Mutating a minibinder against Anopheles AGAP007411-PA

The target is AGAP007411-PA, a protein from Anopheles mosquitoes. Its site is a patch of strands bearing hydrophobic and polar side chains, bordered by loops rich in charged residues.

Target sequence: MMKPQTLFLLLLLTALQLAAQDTTFGLFRQKEYYFSSSFKLNWYKAVEYCRSRGMFLLSVRNAEERAAVIEYLDSTGYTKTHKGLIAWISANDLGEEGEFHWASTGERVNYQNWSETEPNDYKIDDCNGEDCAILEYWSEGGANYNYTFNDRFCGREYLFICETLPA

Starting minibinder, 79 residues: GIDYDDFDLSTPEGREAAVQAVVDRLAAIAGGDQELKRRKLEELQALLASVPDDEYEDALYFFHQAQSARIREELRRRQ

Here is the predicted structure of the unmutated complex.
Amino acid sequence: MMKPQTLFLLLLLTALQLAAQDTTFGLFRQKEYYFSSSFKLNWYKAVEYCRSRGMFLLSVRNAEERAAVIEYLDSTGYTKTHKGLIAWISANDLGEEGEFHWASTGERVNYQNWSETEPNDYKIDDCNGEDCAILEYWSEGGANYNYTFNDRFCGREYLFICETLPA
Amino acid sequence: GIDYDDFDLSTPEGREAAVQAVVDRLAAIAGGDQELKRRKLEELQALLASVPDDEYEDALYFFHQAQSARIREELRRRQ
């Protein structure tokens, strides 16, 4: 018959082992996401909101991260009831115009995932006010607006996506 | 592009002005083609009637961008 102390130690060891397994398994899909499907904030407030939840405003640094966030967004069902989606992400050029960085990671935005724009939009060439980036989707956009990036005025209110950082 | 903050989308008048701004912009791409303007107005109005209220501005934005690209591609192919 097992002593109570031995049983408690076994339960504790199995809990620690399960936690370690979850952390290892979680590395494969370790990021958790939050999508504010019912309320909007400006970019600055979205950054603060994500931080207040122990999270960060989204970065999308490569195709793997893009695929993961798309899978999450699809799981929410939002695009079953909406033709489009616009959400703040952490990319911005607030520190120096034309140099976009992920506020969440500090890395330069190198992944080329920007939406195509009209040629005449080059005449908005002093675009200091459009210093923050969105992730955008439109069901009828074909290859364009397919979870691609675009810049917007940071004071505009949009939905937003938070993420956890990898361990 | 169009700055939708220039329109009060909470009012019918502001919404109508935004719709007109979109279709005027699209017609201008095609040299002021009034038949195209009429068709895009009908398409835009149908789209806006089909979306939730919280998607109204987004629908205006995406319609303008997607239709601008389609019109420019059509004009390019005629060359």

Every structure and binding outcome here comes from computation rather than experiment.

The starting binder docks mainly through helix 3. Its Phe62 lies among target Ile86, Trp138 and Tyr145, while its Tyr61 hydrogen-bonds to target Glu136 and Asn150. Just before that helix, binder Glu55 holds the target backbone at Lys83 and Gly84. Each trial mutates the parent, meaning the best design so far.

Following D58V+Q65R, the first trial, predicted binding is enhanced. Both positions lie in helix 3. Val58 keeps the aspartate's contact with target Ile86 and adds Gly84, while Arg65 keeps the glutamine's packing on target Tyr145 and adds a salt bridge to Glu136. Removing a charge from a hydrophobic surface and pairing an acid with a base could both help, but the pose also shifts, so the credit cannot be divided. This variant becomes the parent.

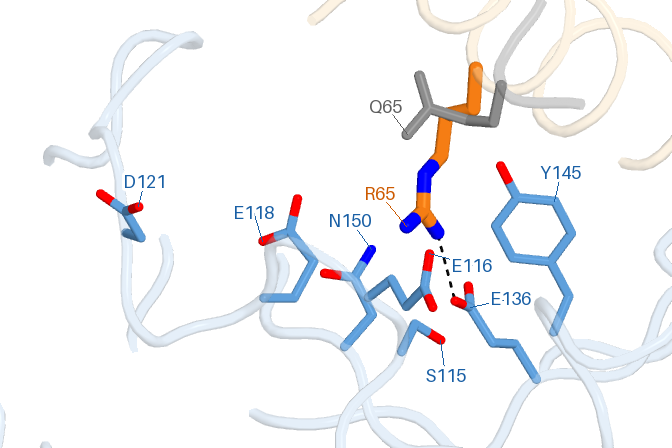
Q65R near target Glu118, Glu136 and Tyr145, with the old side chain gray, the new one orange and target residues blue. Here and below, any dashes link polar atoms that lie close in one sampled model; the description keeps to bonds found in a majority of the models.

Next to the parent, the Y4F+D5R variant is predicted to bind far worse. In the binder's N-terminal loop, Tyr4 and Asp5 only graze target Arg156, and the variant cannot be placed reliably. Repulsion between the new arginine and Arg156 is a plausible cause. The parent stays.

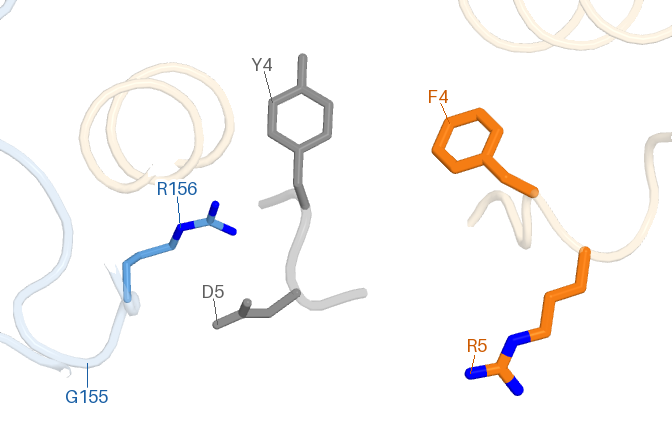
Y4F+D5R laid onto the parent's pose, near target Gly155 and Arg156.

Variant D5E+Q67H is computed to be affinity-enhancing. Binder Glu5 rests against target Arg156, which the shorter aspartate hardly reaches, whereas position 67 in helix 3 makes no lasting contact as either residue. Binder Leu47, Arg65 and Arg72 also gain packing. A longer acid beside a target base is the likelier explanation, and both mutations carry forward.

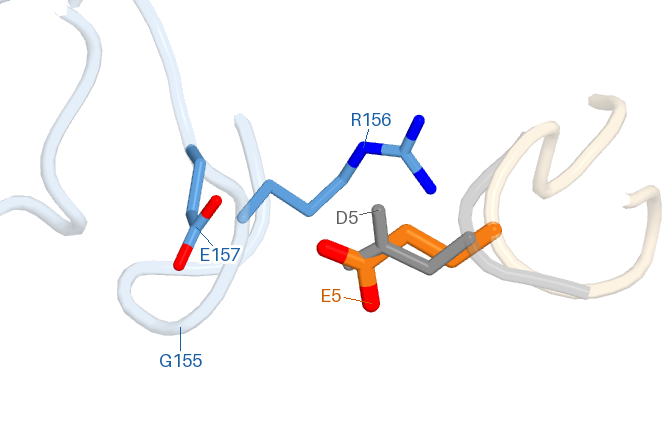
D5E beside target Gly155, Arg156 and Glu157.

For D54Q+S68M, the predicted verdict is destabilizing for binding. The binder's loop residue Asp54 hydrogen-bonds to target His82, and its Ser68 in helix 3 lies against target Glu118. Neither replacement keeps a steady contact, and binder Glu55 loses its bond to the target's Gly84 backbone. These losses probably explain the decline, and the pair is dropped.

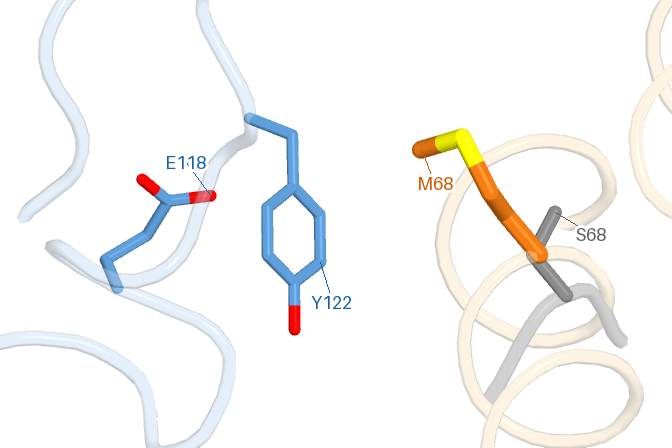
S68M with target Glu118 and Tyr122.

Modelling P52I+R65Q gives severely impaired binding. In the parent, loop residue Pro52 only brushes target Thr81 and His82, but Arg65 forms salt bridges to target Glu118 and Glu136 and bonds to the Glu116 backbone. The variant has no dependable pose. Losing the charge in that acidic pocket is an obvious suspect, though removing proline could also loosen the binder's loop. Neither mutation is kept.

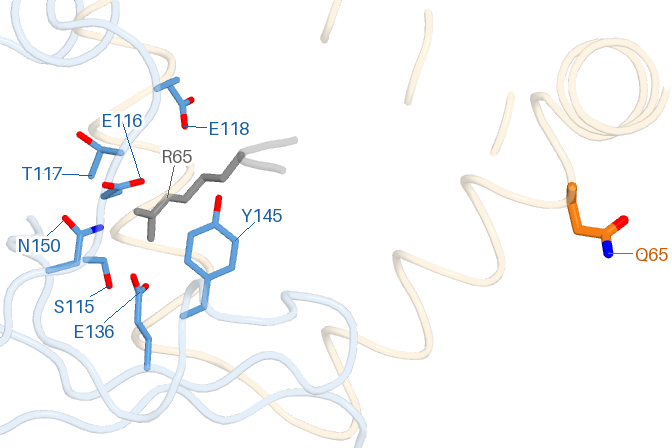
R65Q laid onto the parent's pose, among target Glu116, Glu118, Glu136 and Tyr145.

Following Y4F+E42A+H64F+A66V, modelled binding is enhanced. In helix 3, Val66 packs against target Tyr145, which alanine scarcely reaches. Binder Phe4, Ala42 in helix 2 and Phe64 in helix 3 make no steady contact. Extra hydrophobic surface against the ring is the visible gain, although it is not tested alone. All four mutations enter the parent, and the tolerance of Y4F here points to D5R as the earlier problem.

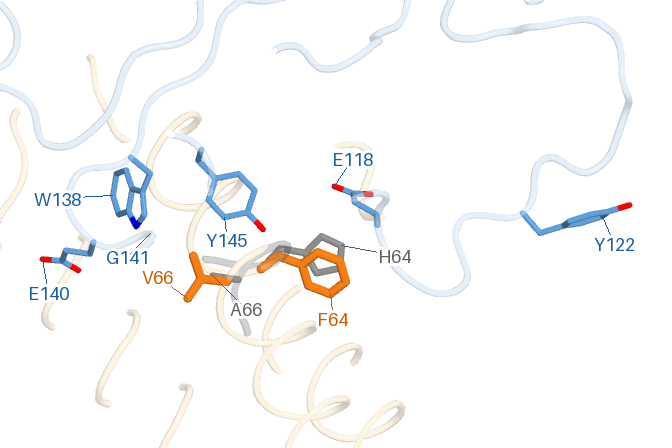
A66V+H64F with target Glu118, Tyr122, Trp138 and Tyr145.

Compared with this parent, the D54H+E57F variant is expected to bind far worse. Binder His54 keeps the hydrogen bond to target His82 and adds packing, and Phe57 in helix 3 meets target Tyr158, which the glutamate only skims. However, binder Leu47 leaves target Trp138, and binder Glu55 loses its Lys83 packing and Gly84 bond. The two rings may win local contacts by displacing more useful ones. The parent is retained.

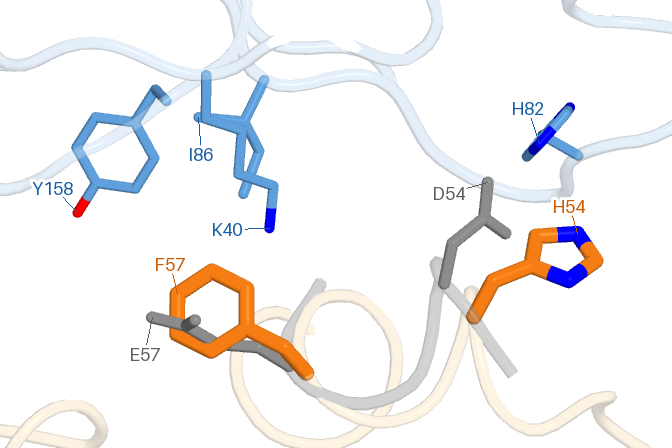
D54H+E57F with target Lys40, His82, Ile86 and Tyr158.

Variant R25K+V58L is predicted to be affinity-lowering. Binder Leu58 keeps valine's contacts with target Gly84 and Ile86 and adds Leu85, while Lys25 in helix 1 gives up a marginal contact with target Asn120. The contacts do not explain the decline, though compact valine may simply fit this strand better. The variant is set aside.

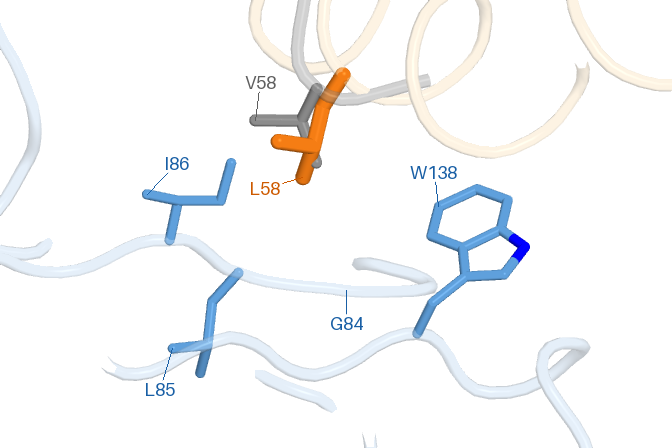
V58L against target Gly84, Leu85, Ile86 and Trp138.

For E55T+V58S, the computed verdict is strongly destabilizing for binding. Binder Glu55 packs on target His82 and Lys83 and bonds to the adjacent backbone, whereas Thr55 merely grazes His82. Ser58 likewise gives up nearly all of valine's packing on target Gly84 and Ile86. Both replacements seem too small to hold this edge of the site, and neither carries forward.

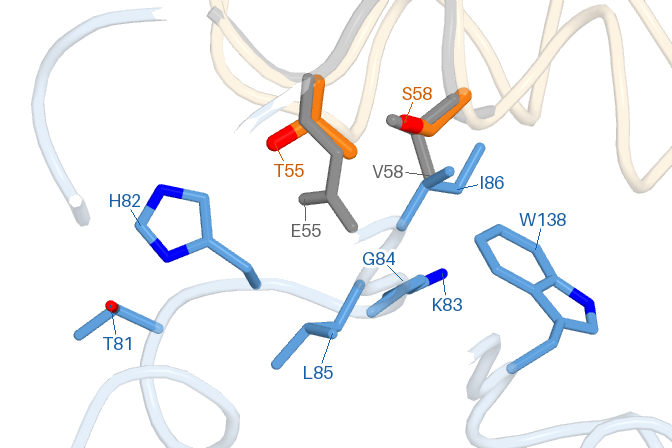
E55T+V58S with target His82, Lys83, Gly84 and Ile86.

Modelling D3W+R65L gives impaired binding. Tryptophan removes the salt bridge from binder Asp3 to target Arg156 and finds no steady partner. Leu65 packs on target Tyr122 and Tyr145 but cannot reproduce arginine's salt bridges or backbone bond. Hydrophobic bulk appears a poor exchange for these charge pairs, so the parent stands.

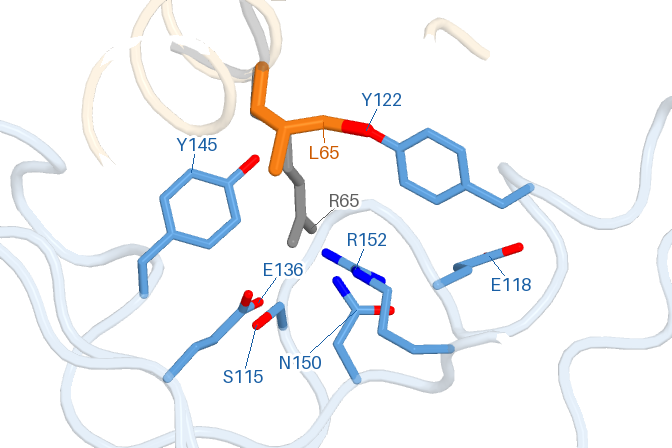
R65L among target Glu118, Tyr122, Glu136 and Tyr145.

Following E57D+V58S+Y61Q+R65N, all in helix 3, predicted binding is greatly reduced. The pose shifts, and Asp57, Ser58 and Asn65 find polar partners in target Arg156, Arg152 and Tyr145, respectively. But Gln61 loses tyrosine's packing on target Ile86 and its bonds to Glu136 and Asn150, and the Val58 packing and Arg65 salt bridges also go. The new polar contacts apparently cannot replace that combination of packing and bonding. All four mutations are discarded.

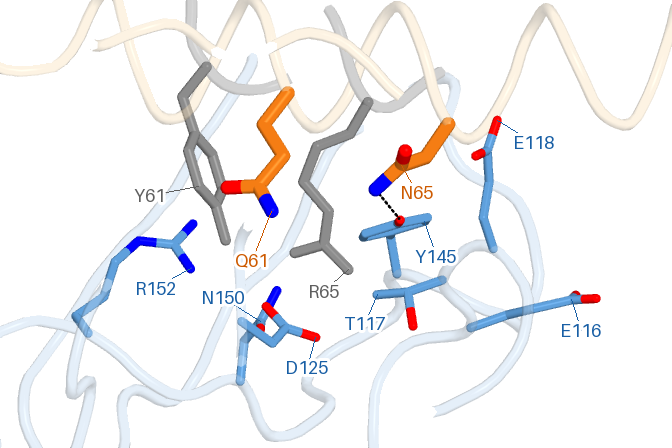
Y61Q+R65N with target Glu118, Tyr145, Asn150 and Arg152.

Next to the parent, the L47A+F62L variant is predicted to bind far worse. In helix 2, alanine hardly reaches target Lys83 and Trp138, against which Leu47 packs. Leu62 still meets target Ile86 and Trp138 but loses phenylalanine's contacts with Tyr137 and Tyr145, and binder Tyr61 loses its Glu136 bond. Although binder Ala59 and Val66 pick up contacts with Trp138, the smaller pair probably leaves this aromatic patch underfilled. The parent is unchanged.

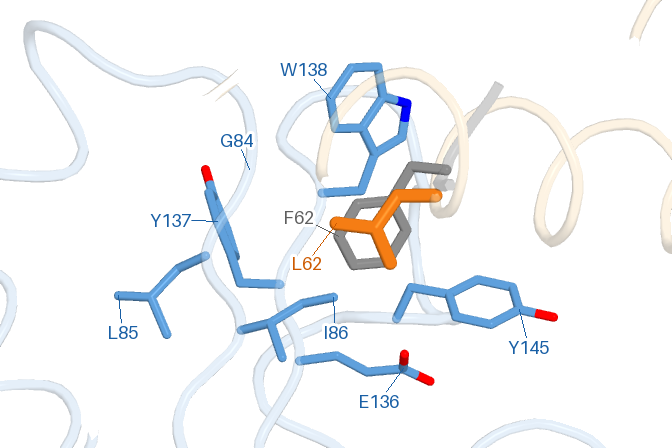
F62L among target Ile86, Tyr137, Trp138 and Tyr145.

Variant V51E+R72V is computed to be affinity-lowering. Val72 in helix 3 retains arginine's contact with target Pro119. In the binder's loop, Glu51 packs on target Lys83, which valine only brushes, but Glu55 loses its hold on that lysine and Asp54 its bond to target His82. The added acid may compete with its neighbors for the same target loop. Neither mutation is adopted.

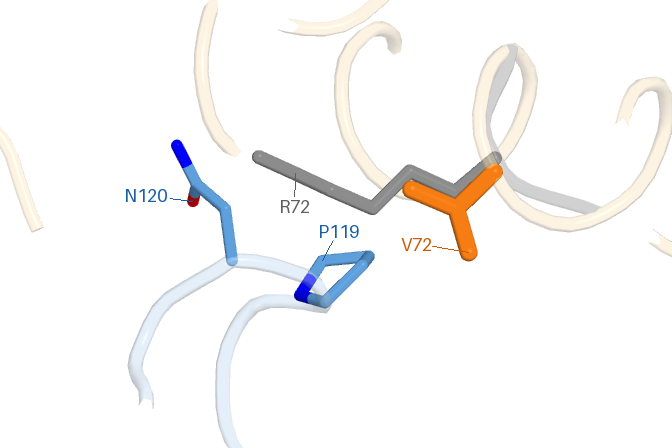
R72V beside target Pro119 and Asn120.

For G1N+R72Y, the predicted verdict is roughly neutral for binding. Binder Asn1 loses glycine's backbone bond to target Asp121, Tyr72 leaves target Pro119, and Arg65 loses its salt bridge to target Glu118. These contacts therefore seem fairly dispensable. With no clear gain, the parent stays.

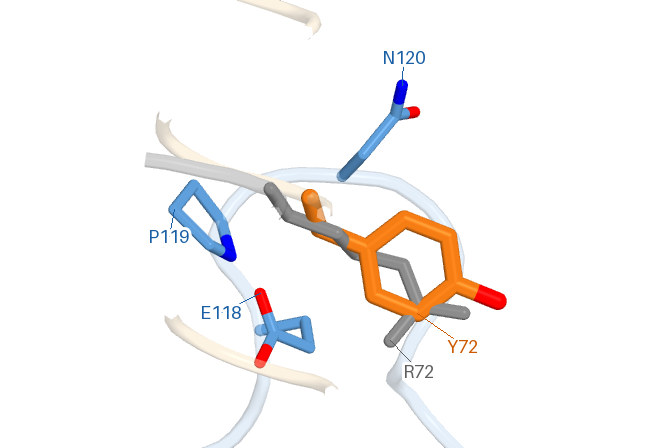
R72Y with target Glu118, Pro119 and Asn120.

Modelling D3Q+E55D gives impaired binding. Binder Gln3 trades the salt bridge to target Arg156 for a hydrogen bond. The shorter Asp55 still bonds to the target's Lys83 backbone but loses the Gly84 bond and Lys83 packing. Lost charge at one position, lost reach at the other, or both could be responsible, and the variant is not kept.

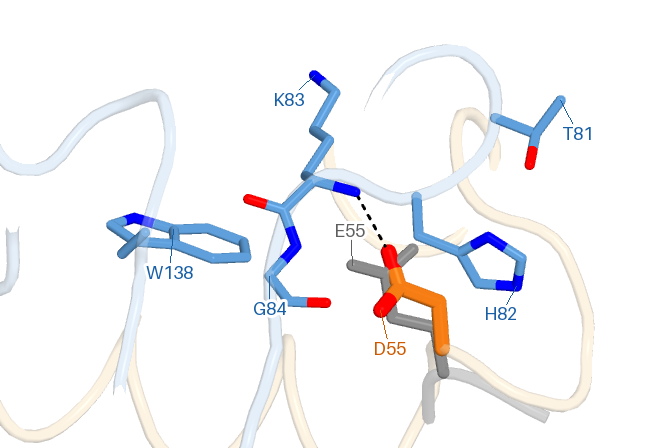
E55D beside target His82, Lys83 and Gly84.

The best design overall is thus the parent from the sixth trial, carrying Y4F+D5E+E42A+D58V+H64F+Q65R+A66V+Q67H. It is predicted to bind far better than the starting design, and its interface is modelled with confidence.

Final sequence: GIDFEDFDLSTPEGREAAVQAVVDRLAAIAGGDQELKRRKLAELQALLASVPDDEYEVALYFFFRVHSARIREELRRRQ

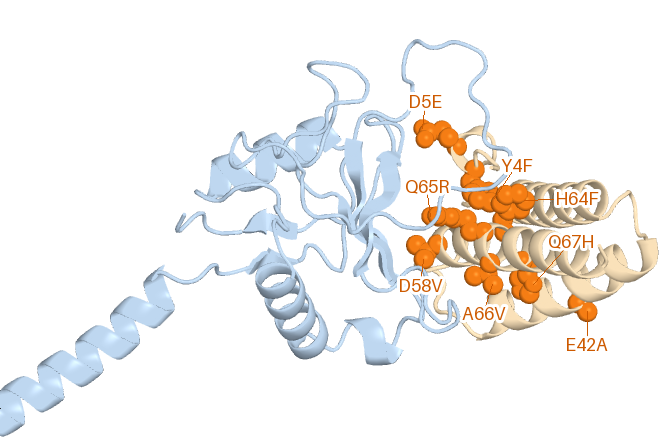
The final complex, with the target pale blue, the binder pale orange and side chains that differ from the start as orange spheres.

The predictions favor a binder that covers target Ile86, Trp138 and Tyr145 with well-fitted hydrophobic side chains: aromatic Tyr61 and Phe62, compact valines at 58 and 66, and Leu47 from helix 2. Tyr61 also supplies hydrogen bonds to target Glu136 and Asn150. Around that core, they favor arginine at binder position 65 for the acidic pocket around target Glu136, acids at 3 and 5 facing target Arg156, and Asp54 with a full-length Glu55 along target His82 to Gly84. Because mutations always come in groups here, each preference remains an inference. The predictions disfavor shrinking the core side chains or making them polar, removing the charge at 65, placing a base near target Arg156, and adding bulk or charge that disturbs binder Glu55, even when the new residue makes contacts of its own.